Researcher: The target is a Cro/C1-type helix-turn-helix domain protein, with this sequence: MTGIEAIKQNMTLAELSRRLGITRGAVAQWKAKIPAERVLQIEKVTGIDRSILRPDLFSEEGHSA

The starting nanobody, numbered sequentially rather than by an antibody scheme, is: EVQLAESGGGLVEPGGSLRLSCAASGRLGRRYGMGWGRQAPGKQRELVATIASDGSLDYVDSVKGRFTISRDNAKNTVYLQMNSLKPEDTAVYYCNANWYDSSGTPRPSWGQGTQVTVSS

Predicted structure:
Amino acid sequence: MTGIEAIKQNMTLAELSRRLGITRGAVAQWKAKIPAERVLQIEKVTGIDRSILRPDLFSEEGHSA
Amino acid sequence: EVQLAESGGGLVEPGGSLRLSCAASGRLGRRYGMGWGRQAPGKQRELVATIASDGSLDYVDSVKGRFTISRDNAKNTVYLQMNSLKPEDTAVYYCNANWYDSSGTPRPSWGQGTQVTVSS
């Protein structure tokens, strides 16, 4: 499950764009990969952990301590 | 593994207040977020309030200033205090948790819902 797929379980991307204050087009341009600078804001908005949103950037090891 | 049990819904007049509770049972892991979504008839479910693993809060604009999410970590319970209720708030309210299962797989989970009706 990708970070985008996880977000879609909780809200539409149109709704996400409204919550972030950016255009739907900007969100659509992310395609399969959430920009690194948005991960923490999206975690706040969705409640989805940062390691789910971008597992390549955030390690589960850092979260299990 | 995680069960979510919502309570506190009911019928209330416009301007009234309700407090929703959601008790999470099972193993949530160390990092999890919780929140509340709602779905009115004929509409999509929308996430209205969240509390992230680091304690950060977020609300949809339509409820800002009226709804307050809080969490009791000792009880694994999240609350939604709803004040100044409007007929537009009428919906089934669902608890949401974003956690890892025993295999380490991320699992968004939703409760069974509690009805909130705001009507004169």
């Amino acid at each position: 499950m990708t970070g985008i797929e996880a977000i879609k379980q909780n809200m539409t991307l149109a709704e996400l764009s409204r919550r972030l204050g950016i255009t739907r087009g900007a969100v659509a341009q992310w395609k399969a990969k959430i920009p690194a600078e948005r991960v923490l804001q999206i975690e706040k908005v969705t409640g989805i952990d940062r390691s789910i949103l971008r597992p390549d950037l955030f390690s589960e090891e850092g979260h299990s301590a | 593994e995680v069960q979510l049990a919502e309570s506190g819904g009911g019928l209330v007049e416009p301007g009234g207040s309700l407090r929703l509770s959601c008790a999470a049972s099972g193993r949530l892991g160390r990092r999890y977020g919780m929140g509340w979504g709602r779905q009115a008839p004929g509409k999509q479910r929308e996430l209205v309030a969240t509390i992230a693993s680091d304690g950060s809060l977020d609300y949809v604009d339509s409820v800002k200033g009226r709804f307050t999410i809080s969490r009791d970590n000792a009880k694994n319970t999240v609350y939604l205090q709803m004040n100044s209720l409007k007929p537009e708030d009428t919906a089934v309210y669902y608890c949401n948790a974003n956690w890892y299962d025993s295999s380490g797989t991320p699992r968004p989970s939703w409760g069974q819902g509690t009805q909130v009706t705001v009507s004169s």

Modeller: Every structure and outcome here is a prediction, and none rests on measurement.

Researcher: What happens with Tyr100 to Trp and Pro108 to Ala, both in the binder's CDR3?

Modeller: This mutant ranks far better and becomes the current lead. The starting design has no reliable docking position, whereas now Trp100 hydrogen-bonds to target Ser51 and lies against Ser51, Ile52 and His63. Ala108 meets target Gln9. Tryptophan's broad ring and NH donor plausibly suit this partly greasy, partly polar patch, though the two replacements share the credit.

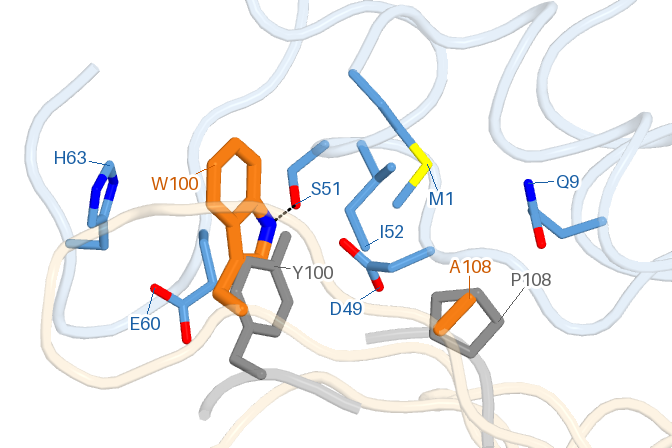
Tyr100 to Trp and Pro108 to Ala near target Gln9, Ser51, Ile52 and His63, with old side chains gray, new ones orange and target residues blue. The close-ups each come from a single predicted structure, whose polar contacts are dashed; the description keeps to bonds found in a majority of the models.

Researcher: What about Ala52 to Arg in CDR2, with Trp100 to Tyr and Pro106 to Ile in CDR3?

Modeller: Predicted binding is greatly reduced, and no dependable pose remains. In the current lead, Ala52 touches target Glu43 and Pro106 rests on target Met1 and Ile52. Giving up Trp100's fit around target Ser51 may matter, but so may the bulk of arginine.

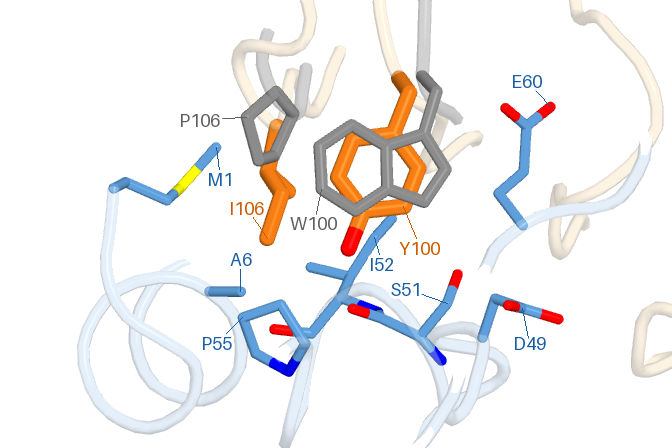
Trp100 to Tyr and Pro106 to Ile, overlaid on the earlier pose near target Met1, Ser51 and Ile52.

Researcher: And Gly33 to Glu in CDR1, with Arg107 to Tyr in CDR3?

Modeller: The pair ranks far worse, with no convincing placement. Gly33 only grazes target Gly47, as Arg107 does target Met1. A glutamate may lack room there, and would bring negative charge near target Asp49.

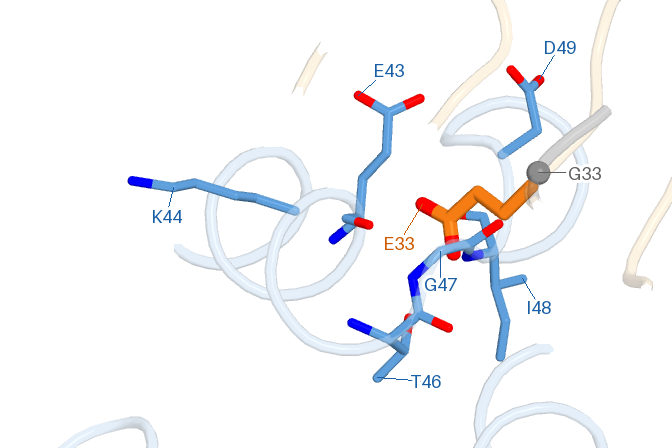
Gly33 to Glu, overlaid on the earlier pose near target Gly47 and Asp49.

Researcher: How do Asp54 to Glu and Ser56 to Gly fare in CDR2?

Modeller: They are expected to enhance affinity, and both are carried forward. Glu54 keeps the salt bridge to target Arg50, although it now sits near the like charge of target Asp49 as well as Glu43. Gly56 gives up serine's contact with target Lys44, and binder Ser53 loses its hydrogen bond to Asp49. These contacts do not explain the gain.

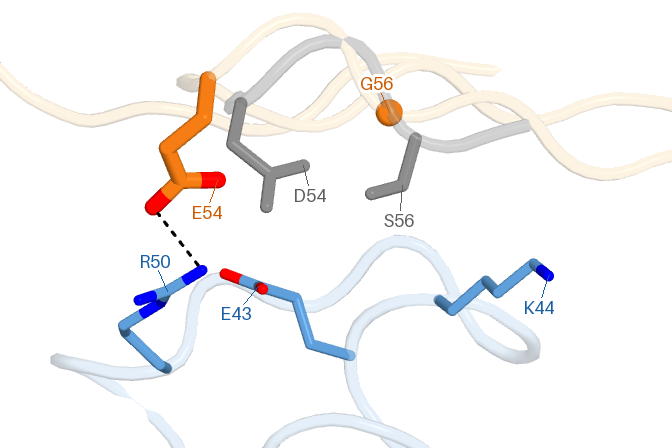
Asp54 to Glu and Ser56 to Gly beside target Glu43, Lys44 and Arg50.

Researcher: What comes of Thr50 to Glu in CDR2 and Asn98 to Tyr in CDR3?

Modeller: This mutant underperforms badly in silico and has no trustworthy pose. In the current lead, Thr50 hydrogen-bonds to the backbone of target Lys44, and Asn98 to that of target Gly47 and Asp49 while fitting against Ile48 and Ile52. Short polar side chains can bond to a backbone at close range, which larger ones probably cannot do without crowding.

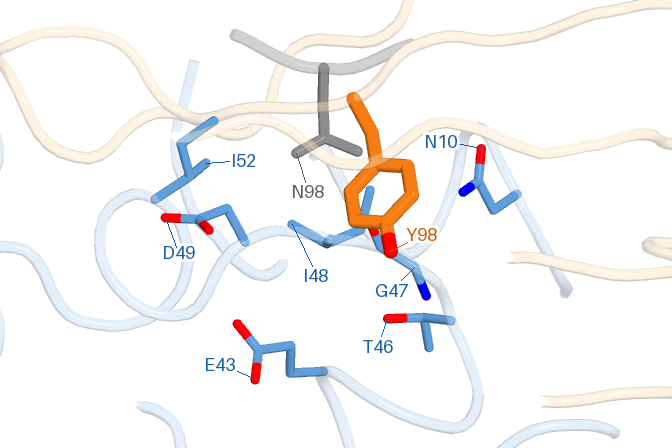
Asn98 to Tyr, overlaid on the earlier pose near target Gly47, Ile48 and Asp49.

Researcher: Take Arg30 to His and Gly33 to His in CDR1, plus Arg107 to Asp in CDR3.

Modeller: The result ranks far worse, and the nanobody docks differently. His30 loses arginine's contact with target Glu61, while His33 brushes target Glu15 and Arg19 instead of Gly47 and Asp49. Asp107 forms a salt bridge with target Lys44, but an attractive new pairing apparently cannot make up for the original arrangement.

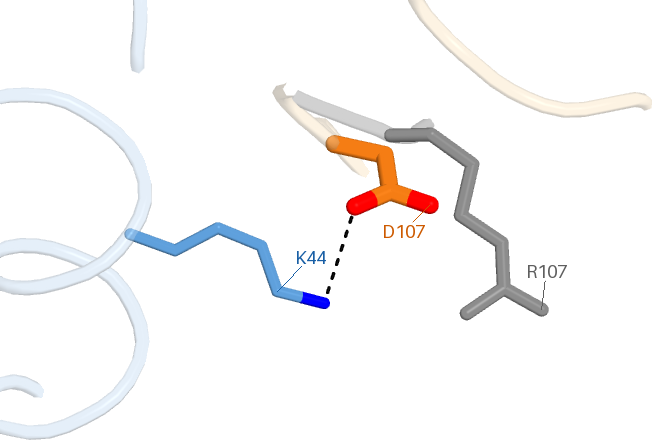
Arg107 to Asp beside target Lys44, with the old binder overlaid on the new pose.

Researcher: What about Ala52 to Ile and Tyr59 to Met in CDR2, with Pro106 to Ala in CDR3?

Modeller: Predicted binding is improved, making this the current lead. Each position keeps its partners on the target: Ile52 against Glu43, Met59 lightly against Arg19, and Ala106 against Met1 and Ile52. Binder Glu54 now also leans on target Arg50, while Trp100 leaves target Glu60. A subtly snugger fit is possible, but no single replacement can be credited.

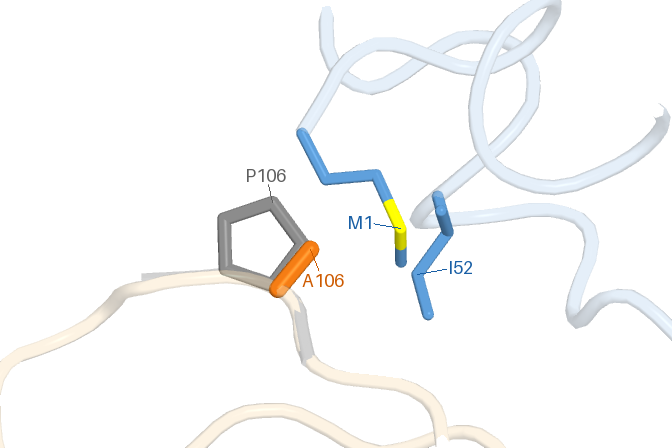
Pro106 to Ala beside target Met1 and Ile52.

Researcher: And Glu54 to Tyr and Leu57 to Ser in CDR2, with Trp99 to Val in CDR3?

Modeller: These are expected to reduce affinity sharply. Tyr54 only skims target Arg50, with no salt bridge. Positions 57 and 99 keep their faint contacts with target Lys44 and Ile52, yet binder Asn98 loses its bond to the target Asp49 backbone and its contact with Ile52. Shrinking neighbouring Trp99 may unsettle that loop.

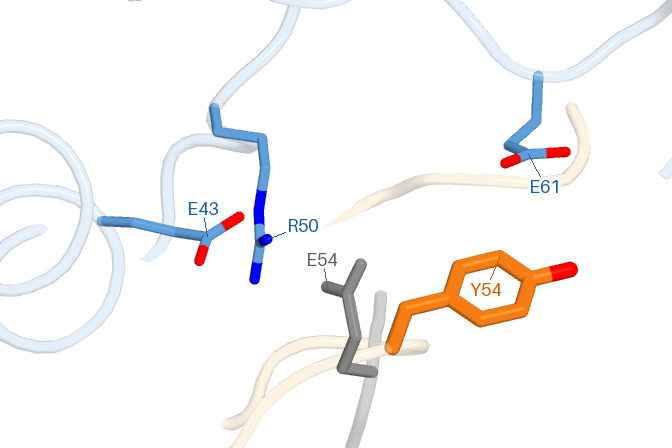
Glu54 to Tyr near target Glu43 and Arg50.

Researcher: What do Arg31 to Ile and Tyr32 to Asn do in CDR1?

Modeller: The mutant ranks far worse and cannot be placed reliably. Arg31 forms salt bridges with target Glu43 and Asp49, whereas Tyr32 hardly reaches Asp49. Isoleucine cannot pair with those acids, which makes it the likelier cause.

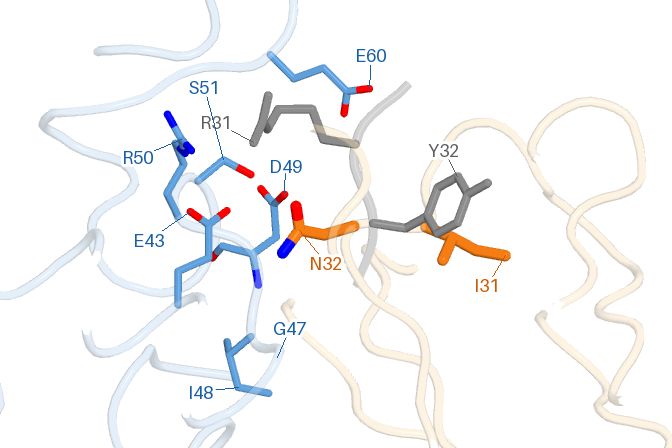
Arg31 to Ile and Tyr32 to Asn, overlaid on the earlier pose near target Glu43, Asp49 and Arg50.

Researcher: Consider Ile52 to Ser in CDR2, with Asn98 to Phe and Ala106 to Pro in CDR3.

Modeller: Predicted binding is much reduced. Ser52 and Pro106 keep the same partners, but Phe98 lies against target Ala6, Gln9, Asn10 and Ile48, without asparagine's bonds to the Gly47 and Asp49 backbone. Hydrophobic contact seems a poor substitute for those bonds, although the other replacements may contribute.

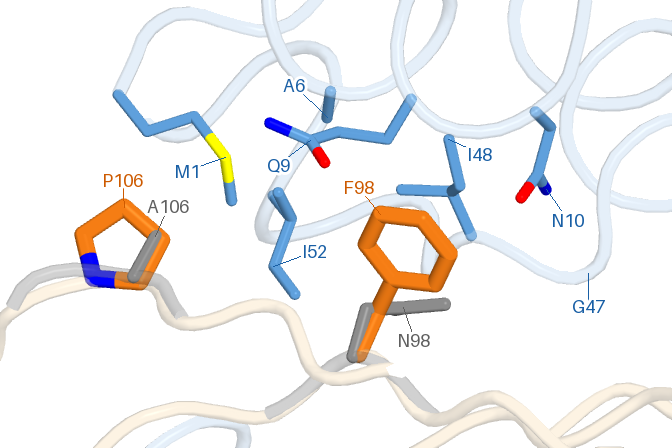
Asn98 to Phe and Ala106 to Pro near target Met1, Asn10, Gly47 and Ile48.

Researcher: How about Arg30 to Phe and Arg31 to Trp in CDR1, with Asp58 to Ile in CDR2?

Modeller: This combination underperforms heavily in silico, leaving no credible pose. In the current lead, Arg30 meets target Glu61, Arg31 pairs with target Glu43 and Asp49, and Asp58 forms a salt bridge with target Arg19. Uncharged, greasy side chains probably leave this charged surface without suitable partners.

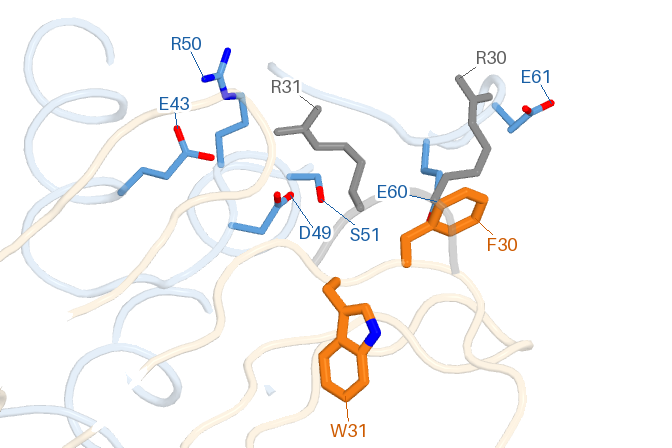
Arg30 to Phe and Arg31 to Trp, overlaid on the earlier pose near target Glu43, Asp49 and Glu61.

Researcher: And Ile52 to Ser and Met59 to Tyr in CDR2, with Trp100 to Phe in CDR3?

Modeller: It ranks far worse. Ser52 scarcely reaches target Glu43, and Tyr59 has no lasting contact. Phe100 sits against target Asp49 and Ile52, losing tryptophan's hydrogen bond to Ser51 and its contact with Pro55. A smaller ring without a donor is a plausible part of the cost.

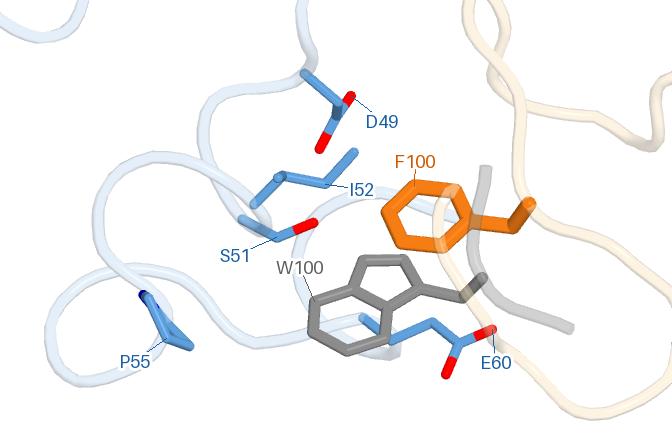
Trp100 to Phe near target Asp49, Ser51, Ile52 and Pro55.

Researcher: What happens with Glu54 to Asp in CDR2 and Trp100 to Tyr in CDR3?

Modeller: Affinity is expected to fall steeply. Asp54 keeps the salt bridge to target Arg50, though with less packing. Tyr100 hydrogen-bonds to target Ser51 and the Ile52 backbone, but no longer covers Ser51 and Pro55, and binder Ala106 and Ala108 leave target Met1. Hydrogen bonding alone thus seems insufficient at position 100, and tryptophan's shape may help seat the loop.

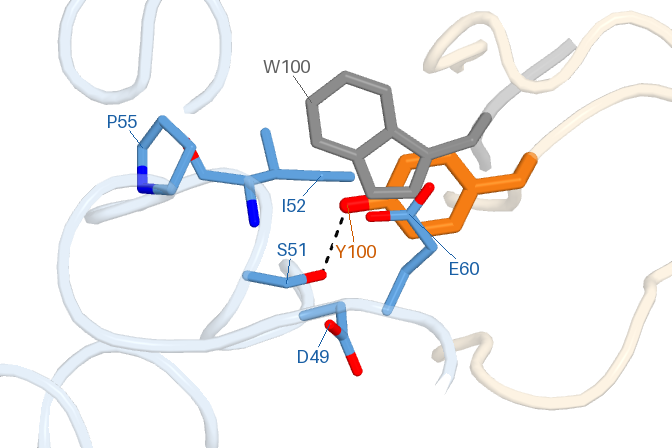
Trp100 to Tyr near target Ser51, Ile52, Pro55 and Glu60.

Researcher: What about Ile52 to Tyr in CDR2 and Ala108 to Trp in CDR3?

Modeller: The mutant ranks far worse. Tyr52 adds a bond to the target Glu43 backbone and reaches Gly47 and Asp49. Trp108 trades target Met1 for Glu5, Ala6 and Gln9, hydrogen-bonding to the last. However, binder Arg31 loses its salt bridge to Glu43, and Thr50 its bond to the target Lys44 backbone. The large rings appear to gain local contacts by displacing established ones.

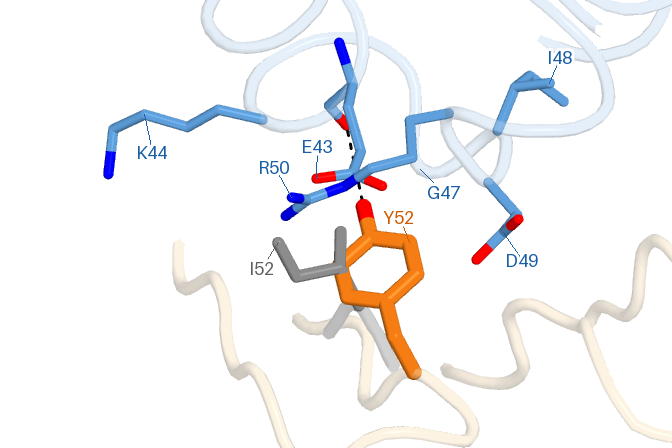
Ile52 to Tyr near target Glu43, Lys44, Gly47 and Asp49.

Researcher: And Ser53 to Thr and Glu54 to Gly in CDR2, with Ala108 to Val in CDR3?

Modeller: Predicted binding is essentially unchanged, so the current lead stays. Thr53 grazes target Asp49 as serine does, and Val108 extends from target Met1 to Ala6 and Gln9. Gly54 loses the salt bridge to target Arg50, but also the repulsion from target Glu43. That bridge therefore looks dispensable, at least alongside these replacements.

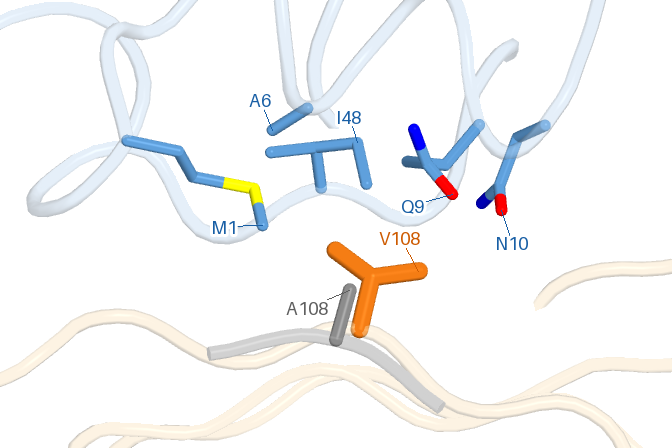
Ala108 to Val near target Met1, Ala6 and Gln9.

Researcher: What comes of Glu54 to Gln in CDR2, with Asn98 to Arg and Ala108 to Leu in CDR3?

Modeller: Predicted binding is strongly reduced, and the pose becomes uncertain. Since position 54 can do without its charge, Arg98 is the stronger suspect, being long for the site where asparagine bonds to the target Gly47 and Asp49 backbone. Leu108 could also crowd the area around target Met1.

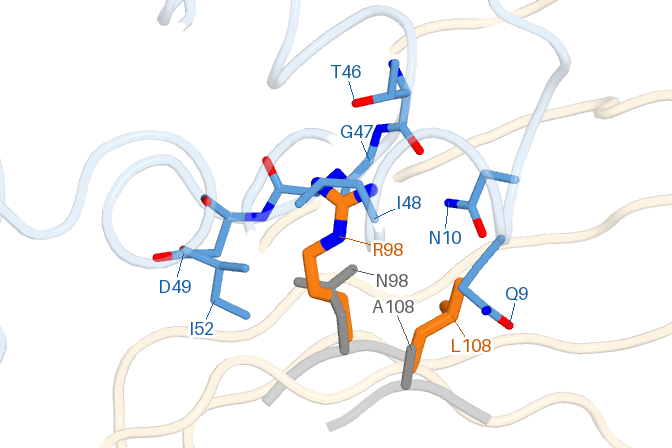
Asn98 to Arg and Ala108 to Leu, overlaid on the earlier pose near target Gln9, Gly47 and Asp49.

Researcher: Which design ranks best overall?

Modeller: The one carrying Ile52, Glu54, Gly56, Met59, Trp100, Ala106 and Ala108. It ranks far better than the start and has a confidently predicted interface. Its sequence is: EVQLAESGGGLVEPGGSLRLSCAASGRLGRRYGMGWGRQAPGKQRELVATIISEGGLDMVDSVKGRFTISRDNAKNTVYLQMNSLKPEDTAVYYCNANWWDSSGTARASWGQGTQVTVSS

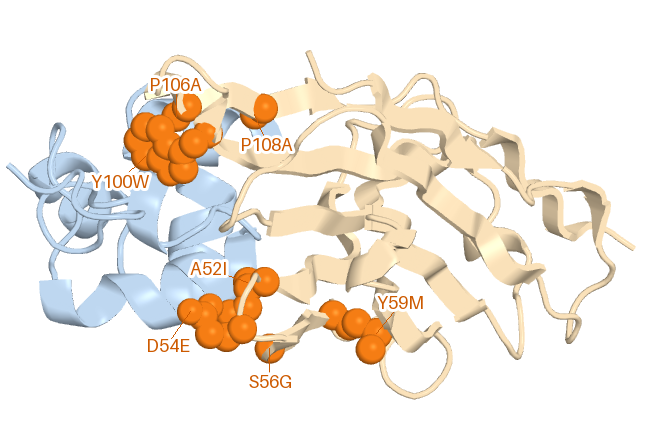
The final complex, with the target pale blue, the binder pale orange and side chains that differ from the start as orange spheres.

Researcher: What does this target want from a binder?

Modeller: The predictions favor Trp100 over the target's Ser51, Ile52 and Pro55, and short polar Thr50 and Asn98 bonding to the target backbone at Lys44, Gly47 and Asp49. They favor complementary charges, with binder Arg31 facing Glu43 and Asp49 and binder Asp58 facing Arg19, while position 54 is more forgiving. Modest aliphatic side chains suit position 52, against target Glu43, and positions 106 and 108, near target Met1. Binder Asn96 and framework Trp110 add hydrogen bonds to target Asn10 and the Gln9 backbone, though neither is varied.

Every mutant combines replacements, so individual roles are inferences. With that caution, the predictions argue against enlarging Gly33 or Asn98, swapping Trp100 for a smaller ring, making Arg31 hydrophobic, or adding bulky aromatics at 52 and 108.